Biochemist: A phenylalanine on one of the target's strands lies against the middle helix of a 65-residue minibinder. The target is a GCN5-related N-acetyltransferase from Petrotoga.

Target sequence: MGKYFKKVVGEKCFLSPVNPDDFEKYTEWLNDPEISENMMVEDNIISLLKEKDILEKMAKGNDVFFAIVDLETEELIGNCGLHDINRINQSAVLGIFIGNREYLSKGYGTQAIKLLLNYGFNVLNLNNIMLEVFEYNKRAIRSYQKAGFKEIGRRRQAKFFKNNRYDIIFMDILREEFLEIKDGKGAIG

Starting binder: MKIEHLRILKDLVRRRIRARRVDPFFALVVLSLVKNNSEKLREEAEEVRRELYRRFGGSFASSED

A model of the two together, with the target as the first chain:
């Protein structure tokens, strides 16, 4: 088989299983300060109560991760996935990372989110998918809203960055809400 | 040969986690890659994943579209 497999196909990109042959690109992204430091990844969301629950979920759940790949060029764009999957509660947490800077702000992230939601709701039979986003990431918040996510709460001033404090915004979407977003925007995955 | 590449990725992401200079979702992706492609490194990758959760409190706010 080729390097990538079109697991879920959109108009601009497709989701593929993560391939270890992308080792050099992932090393590049891990070492690129503009990718990691410009995303302003800074700590201080620490909950000791969650460590035990996380370990138990790691033992029972299987995370699902994909490579986001350009449909025309087959260039690696980034990664997305569902983690902290709970099959009993039918819930998961969504993540996305665009490592190739040439693809930022061009709608690829939004399409990947919609493809991933379709997979989570229709293939994994999930009911609730949530995410967390820093309040200063206005572009990501708008992309999540376009995909149907709603804000459900905030951990106020939970992110300290460059002498400022920011909220962490929690957003989610229900299966029934996603399924109602159709016709004209309904991606066939 | 491929296991040496996976070990390098694991060690690099661990160093980035300890320095708190990594997107925690991307760290999960890399660790999952290592775990799923090497039985020899599976437990080591899981230990780094536990460290990621301890240092980031199990909360992985998205910073990218």
């Amino acid at each position: 088989m080729g390097k990538y497999f079109k697991k879920v196909v959109g108009e601009k990109c497709f989701l593929s299983p993560v391939n270890p042959d992308d080792f050099e690109k992932y090393t590049e992204w891990l070492n690129d300060p503009e990718i990691s430091e410009n995303m302003m990844v800074e700590d201080n969301i620490i909950s000791l109560l969650k460590e035990k629950d996380i370990l138990e979920k790691m033992a029972k759940g299987n995370d699902v991760f994909f490579a986001i790949v350009d449909l025309e060029t087959e260039e690696l764009i980034g990664n997305c996935g569902l983690h902290d999957i709970n099959r009993i509660n039918q819930s998961a947490v969504l993540g996305i990372f665009i490592g190739n800077r040439e693809y930022l702000s061009k709608g690829y992230g939004t399409q990947a989110i919609k493809l991933l939601l379709n997979y989570g709701f229709n293939v994994l039979n999930l009911n609730n998918i949530m995410l967390e986003v820093f309040e200063y990431n206005k572009r990501a918040i708008r992309s999540y809203q376009k995909a149907g996510f709603k804000e459900i709460g905030r951990r106020r001033q939970a992110k300290f960055f460059k002498n400022n404090r920011y909220d962490i915004i929690f957003m989610d979407i229900l299966r029934e809400e996603f399924l109602e977003i159709k016709d004209g925007k309904g991606a066939i995955g | 040969m491929k296991i040496e590449h996976l070990r390098i990725l694991k060690d690099l992401v661990r160093r980035r986690i300890r320095a708190r200079r990594v997107d925690p979702f991307f760290a999960l992706v890399v660790l999952s890659l290592v775990k799923n492609n090497s039985e020899k490194l599976r437990e080591e990758a899981e230990e780094v994943r536990r460290e990621l959760y301890r240092r980031f409190g199990g909360s992985f706010a998205s910073s990218e579209d």

How are the variants compared?

Structural biologist: Each is built on the running best and compared with it. All structures and effects on binding are computed, not measured.

Biochemist: What does Ser62Pro do in the binder's tail?

Structural biologist: It is predicted to be tolerated, with no real change, and is not kept. Ser62 makes backbone hydrogen bonds with target Glu132 and Phe134, touches Val133 and hydrogen-bonds to Tyr144. Proline, lacking both the backbone NH and the hydroxyl, holds no lasting contact, while binder Asp23 gains target Met39. The contacts don't explain why the loss costs so little.

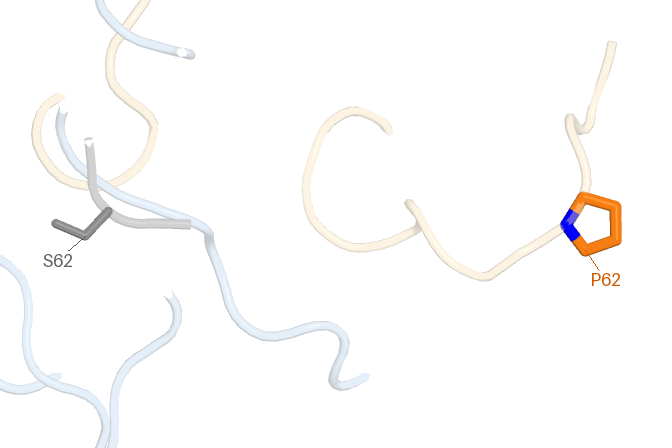
Ser62Pro, with the old binder laid onto the new pose, the old side chain gray and the new one orange; target residues, blue in close-ups, are too distant to appear. Here and below, any dashes link polar atoms that lie close in one sampled model; a bond that most other predictions lack is treated as absent in the text.

Biochemist: And Phe25Gln, in the second helix?

Structural biologist: That is predicted to be severely damaging. Phe25 lies against the target's strands, touching Phe65, Asn79 to Gly81, His83 and Gly95 to Phe97. With glutamine, the binder cannot be placed reliably. Glycines leave room for a flat ring to approach the backbone, and a flexible, polar amide is probably a poor replacement.

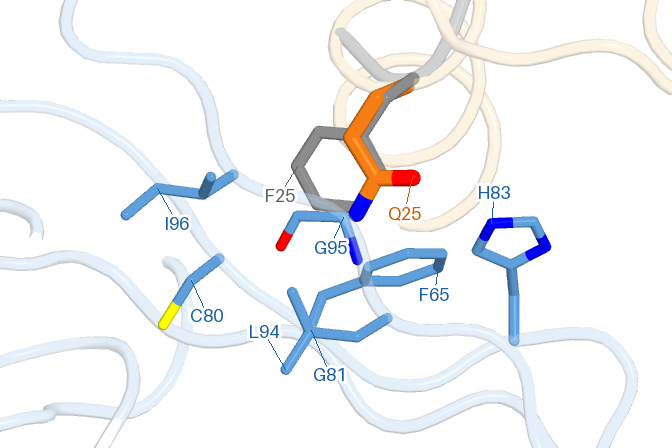
Phe25Gln laid onto the earlier design's pose, near target Phe65, Gly81, His83 and Gly95.

Biochemist: What about Asp65Ile, at the binder's C-terminus?

Structural biologist: This substitution is predicted to be strongly advantageous, and the variant becomes the running best. Aspartate only grazes target Arg139. Isoleucine nestles among target Ile96, Ile98, Ala140, Ser143 and Tyr144, and makes a backbone hydrogen bond with Ser105. A nonpolar side chain apparently anchors the tail in a pocket where burying a charge would be costly.

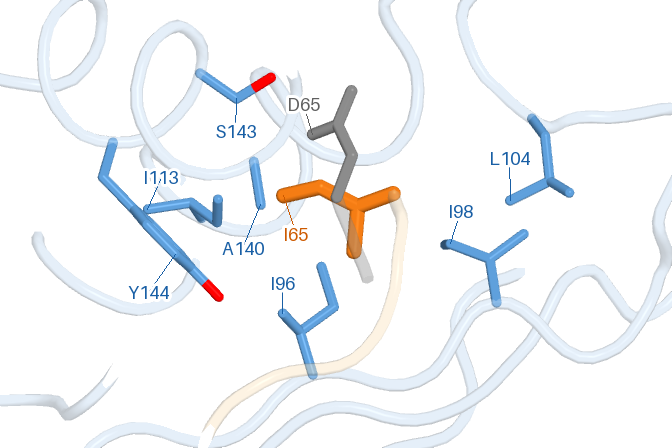
Asp65Ile with target Ile96, Ile98, Ala140, Ser143 and Tyr144.

Biochemist: How does His5Val/Phe25Val fare?

Structural biologist: The pair is predicted to be very damaging. His5, in the first helix, rests on target Phe23 beforehand, but the variant has no dependable pose. Valine is probably too small to cover the surface beneath binder Phe25, although either substitution could contribute.

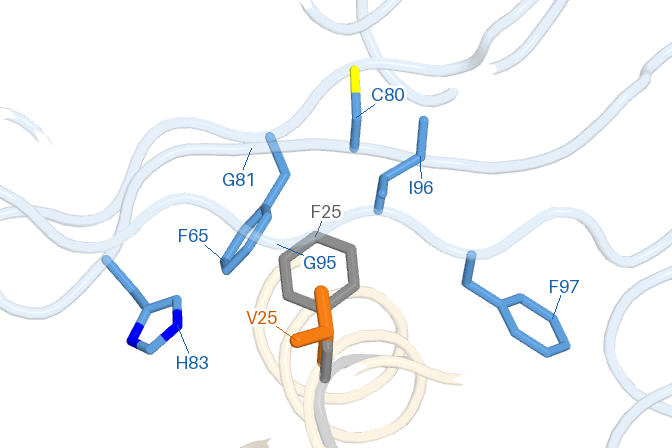
Phe25Val with target Phe65, His83, Ile96 and Phe97.

Biochemist: And Arg50Glu/Arg55Lys, in the third helix?

Structural biologist: Together they are predicted to be advantageous, and both join Ile65 in the running best. Arg50 has no stable partner, whereas Glu50 lies against target Met58. Arg55 brushes target Asn44 and Ile46, and Lys55 makes no persistent contact. The added packing or the reduced positive charge may help, but neither substitution can be credited alone.

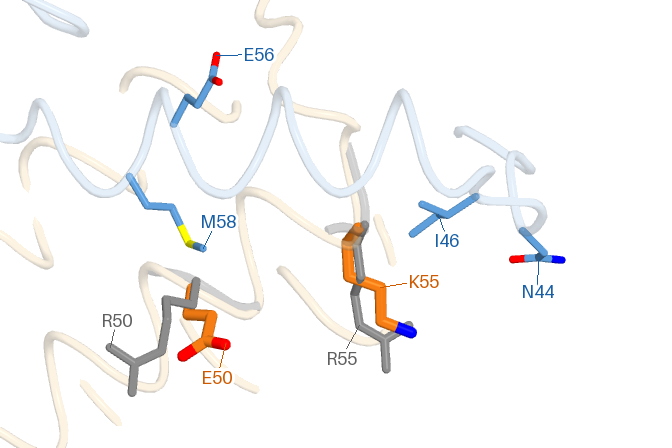
Arg50Glu/Arg55Lys with target Asn44, Ile46, Glu56 and Met58.

Biochemist: What happens with Leu28Ser/Ala61Leu?

Structural biologist: It is predicted to be damaging. Leu28, in the second helix, covers target Phe65 and His83, while serine scarcely reaches Asp63 and Phe65. In the tail, Leu61 keeps alanine's contacts with target Glu132 to Phe134 and adds Ile168. Binder Tyr53 also loses its hydrogen bond to target Asp84. The losses plausibly outweigh the added contact.

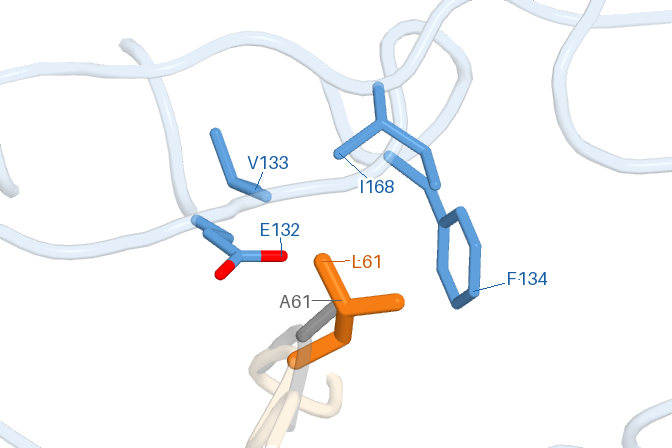
Ala61Leu with target Glu132, Val133, Phe134 and Ile168.

Biochemist: And Ser32Lys/Arg54Val?

Structural biologist: This variant is also predicted to be damaging. Lys32 touches target Phe65 as serine does, but valine gives up the third helix's salt bridge from Arg54 to target Glu51. That lost charge pair is a likely cause, though the lysine may share the blame.

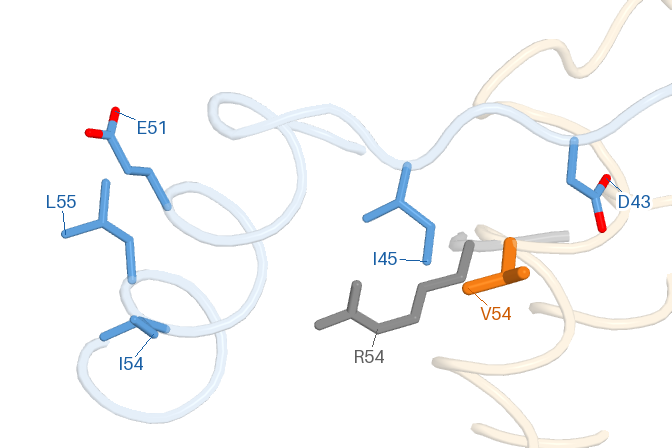
Arg54Val with target Glu51, Ile54 and Leu55.

Biochemist: What does Arg16Lys do in the first helix?

Structural biologist: It is predicted to be tolerated, essentially neutral, so the running best stays. Arg16 hydrogen-bonds to target Asn31 and the backbone of Leu30; lysine simply leans on Asn31. Binder Val30 loses target Leu30, while binder Arg20 gains a hydrogen bond to the backbone of target Val41, which may compensate.

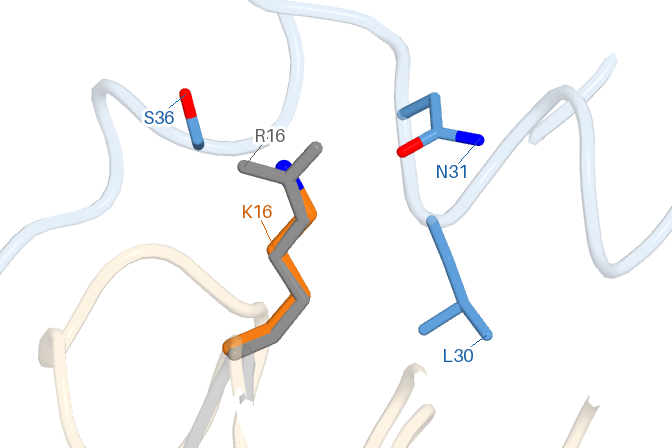
Arg16Lys with target Leu30, Asn31 and Ser36.

Biochemist: How about Leu12Asn/Val29Leu?

Structural biologist: The combination is predicted to be highly damaging. Leu12 spans target Thr27, Leu30 and Asn31; asparagine keeps Leu30 and hydrogen-bonds to Asn31, but loses Thr27. Leu29 retains target Phe65 and Asn79 but not Val18, and binder Phe25 loses target Asn79. Polarity in the first helix and extra bulk in the second may both disturb the fit.

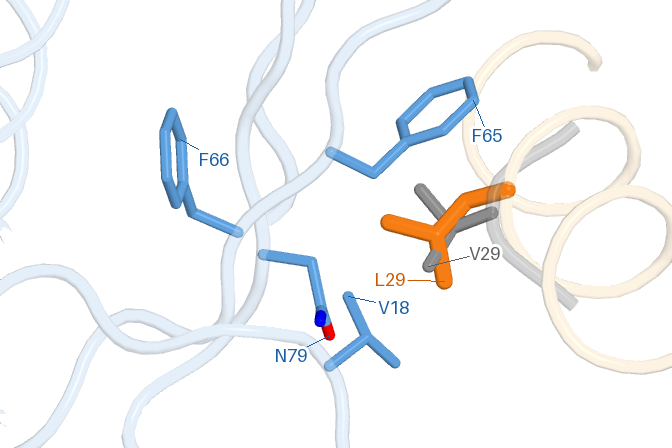
Val29Leu with target Val18, Phe65 and Asn79.

Biochemist: And Arg21Asn/Ile65Val?

Structural biologist: That is predicted to be damaging. In the loop after the first helix, Asn21 replaces arginine's packing against target Ser36 with a backbone hydrogen bond. Val65 stays in the pocket, still bonded to target Ser105, but no longer reaches Ser143 or Tyr144. It may underfill the space, though its effect is not isolated.

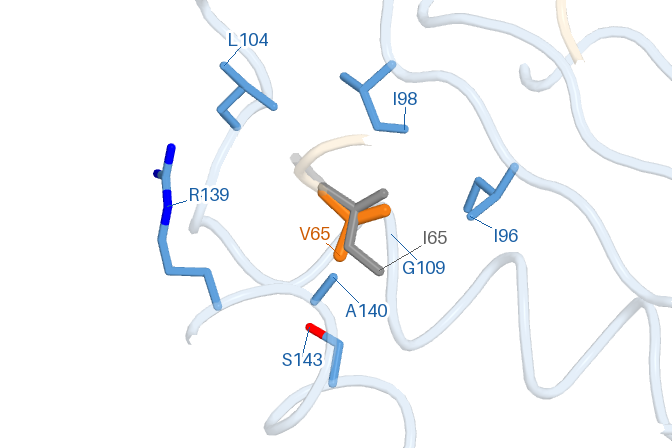
Ile65Val with target Ile96, Ile98, Ala140 and Ser143.

Biochemist: What comes of Phe25Lys/Phe60Arg?

Structural biologist: It is predicted to be severely damaging, and no trustworthy pose emerges. Both phenylalanines touch target His83 in the running best, and both become flexible cations. Like the earlier replacements of binder Phe25, this fits a need for a broad hydrophobic ring there, without revealing what Phe60 contributes.

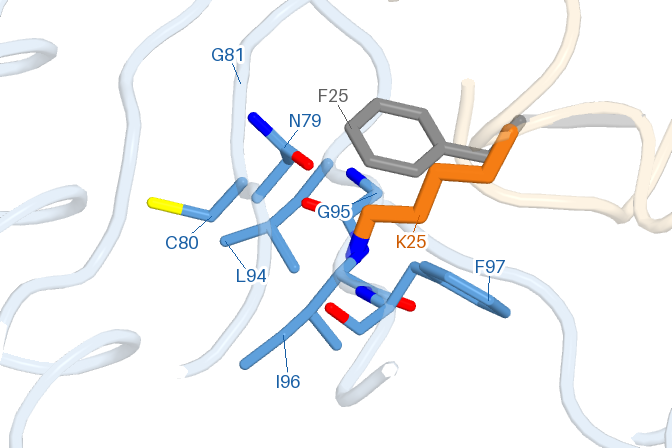
Phe25Lys laid onto the earlier design's pose, near target Asn79, Gly81, Gly95 and Phe97.

Biochemist: And Glu64Val, in the tail?

Structural biologist: This single substitution is predicted to be strongly damaging. Glu64 only skims the target, whereas valine sits against target Phe97 and Ile98 and pairs with the Ile98 backbone. However, binder Ser62 loses its backbone pairing with target Glu132 and gains a bond to Ile96. Binder Arg54 loses its salt bridge, and binder Val29 leaves target Val18. The new contacts may pull the tail out of a better arrangement.

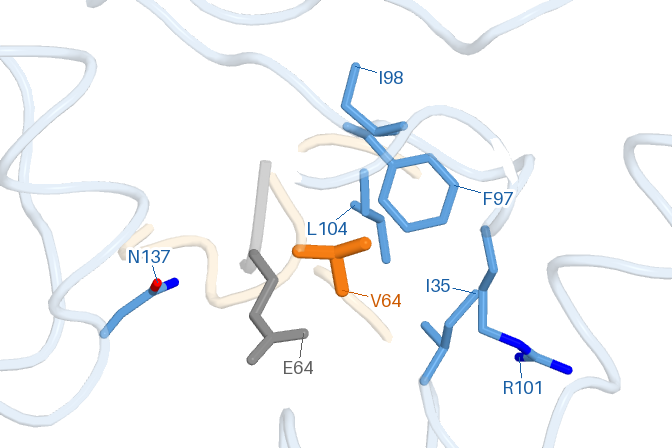
Glu64Val with target Phe97, Ile98, Arg101 and Leu104.

Biochemist: What about Phe26Gln/Ser32Glu, in the second helix?

Structural biologist: Together they are predicted to be very damaging. Phe26 sits among target Tyr26, Trp29, Leu30 and Phe97. Glutamine loses target Tyr26 and brings an amide into this largely aromatic cluster, which probably suits it poorly. Glu32 still touches target Phe65, but its charge could also matter, as could the loss of binder Arg54's salt bridge.

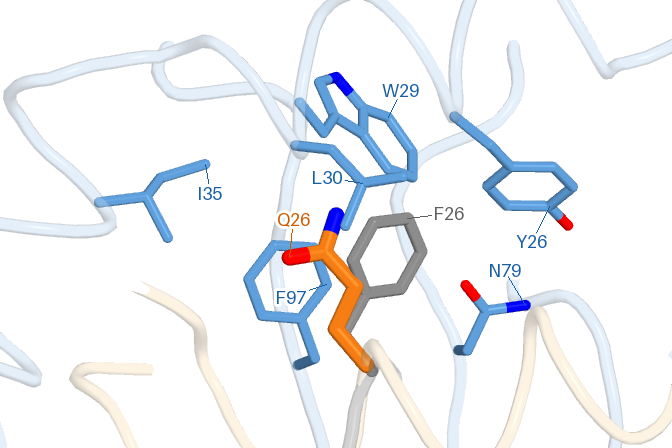
Phe26Gln with target Tyr26, Trp29, Leu30 and Phe97.

Biochemist: And Phe26Ile/Ile65Met?

Structural biologist: The variant is predicted to be damaging. Ile26 keeps target Leu30 and Phe97 but loses Tyr26 and Trp29. Met65 retains only target Ala140, without the backbone bond to Ser105. Both replacements are hydrophobic, which suggests that shape matters at one or both sites.

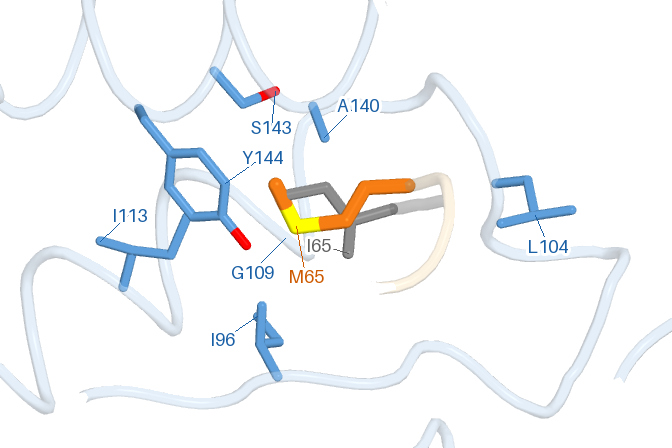
Ile65Met with target Ile96, Ala140, Ser143 and Tyr144.

Biochemist: How does Arg16Glu/Ile65Val compare?

Structural biologist: It is predicted to be severely damaging. Glu16 loses arginine's hydrogen bonds and hardly meets target Leu30, although binder Arg15 picks up target Asn31. Val65 again falls short of target Ser143 and Tyr144. The drop exceeds that of Arg21Asn/Ile65Val, suggesting a cost from glutamate, which cannot donate a hydrogen bond to a backbone carbonyl as arginine or lysine can.

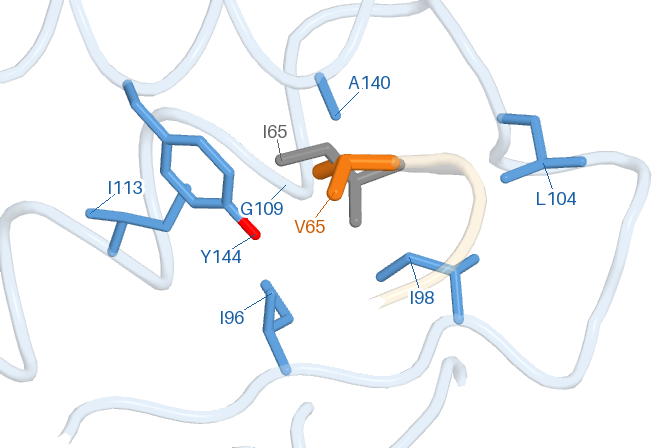
Ile65Val with target Ile96, Ile98, Ala140 and Tyr144.

Biochemist: And Arg16Lys/Arg20Gly?

Structural biologist: This pair is predicted to be advantageous and is carried into the running best. Lys16 only brushes target Leu30 and Asn31, without arginine's hydrogen bonds. In the loop, Arg20 rests on target Val41, while glycine just grazes Met39 to Val41. Since Arg16Lys alone is neutral, the gain seems to come from glycine, alone or together with lysine. The contacts don't explain it; greater backbone freedom is one possibility.

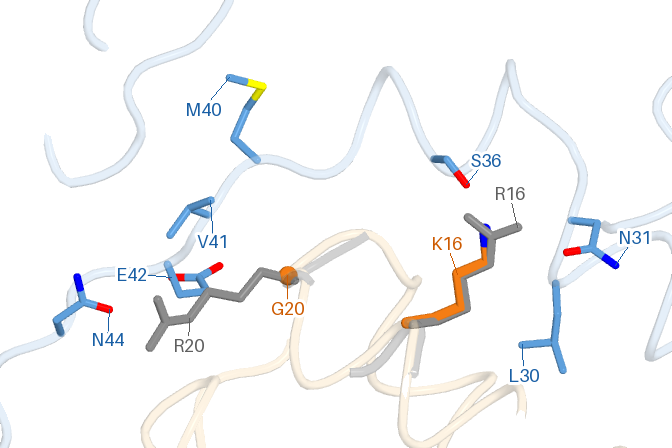
Arg16Lys/Arg20Gly with target Leu30, Asn31, Met40 and Val41.

Biochemist: What does Lys55Arg/Phe56Met do in the third helix?

Structural biologist: It is predicted to be highly damaging. Either residue at 55 only skims the target loop around Val41, and Met56 reaches target Met40 where phenylalanine has no settled contact. Elsewhere some contacts form, but binder Arg21, Val29 and Gly58 lose target Ser36, Val18 and Lys57, respectively. The cause is unclear, though Phe56 might support the binder's own fold.

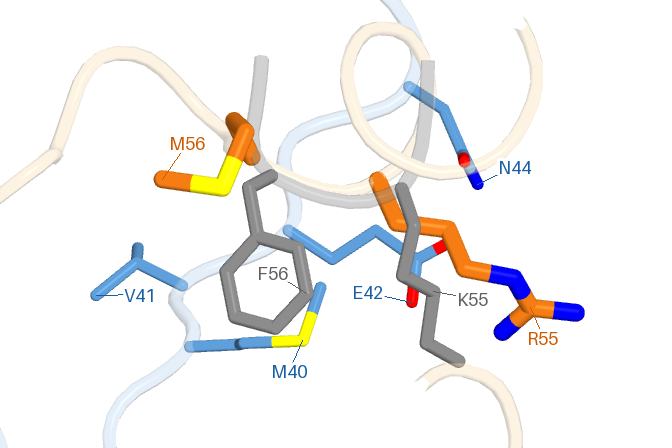
Lys55Arg/Phe56Met with target Met40, Val41, Glu42 and Asn44.

Biochemist: And Leu9Phe/Ala19Tyr, in the first helix?

Structural biologist: That is predicted to be strongly damaging. Phe9 keeps leucine's contacts with target Phe23 and Tyr26 but loses Thr27. Ala19 grazes target Val41, and tyrosine finds no stable partner. Binder Leu12 also loses target Thr27 and Asn31, so the larger rings may shift how the helix sits.

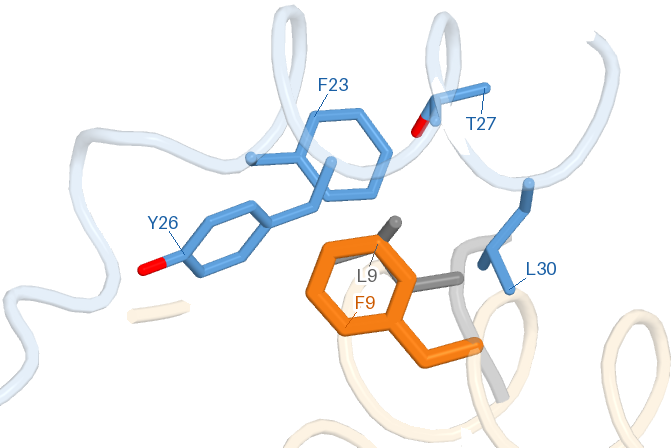
Leu9Phe with target Phe23, Tyr26, Thr27 and Leu30.

Biochemist: Which design is best overall?

Structural biologist: The one carrying Arg16Lys/Arg20Gly/Arg50Glu/Arg55Lys/Asp65Ile. It is predicted to bind far better than the start, with a confidently modelled interface.

Its sequence: MKIEHLRILKDLVRRKIRAGRVDPFFALVVLSLVKNNSEKLREEAEEVREELYRKFGGSFASSEI

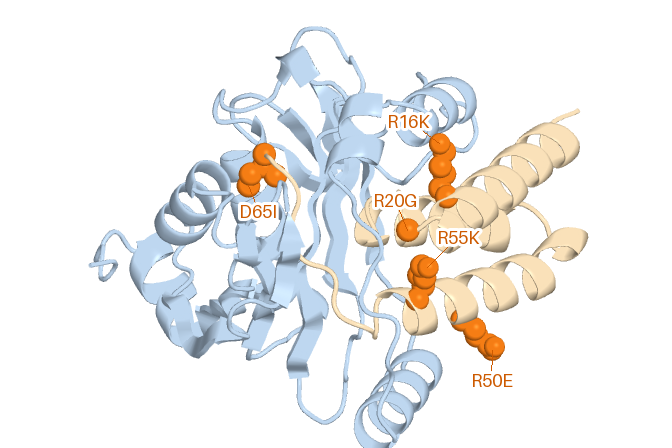
The whole final complex, with the target pale blue, the binder pale orange and side chains that differ from the start as orange spheres.

Biochemist: So what does this target want from a binder?

Structural biologist: The predictions favor an aromatic center, with binder Phe25 against the target's strands and binder Phe26 beside target Tyr26, Trp29 and Phe97. Around it they favor aliphatic side chains of fitting size: binder Leu9, Leu12, Leu28 and Val29. Apart from Phe25, that evidence comes from paired substitutions. In the tail they favor isoleucine at 65, filling the pocket between target Ile96, Ile98 and Tyr144, and glutamate over valine at 64.

At the binder's edges they favor arginine or lysine at 16, glycine at 20 alongside Lys16, Glu50 together with Lys55, and Arg54 facing target Glu51. They disfavor small or polar replacements in the hydrophobic center, probably also a negative charge at 16 or larger rings in the first helix, and new contacts made at the expense of the existing fit.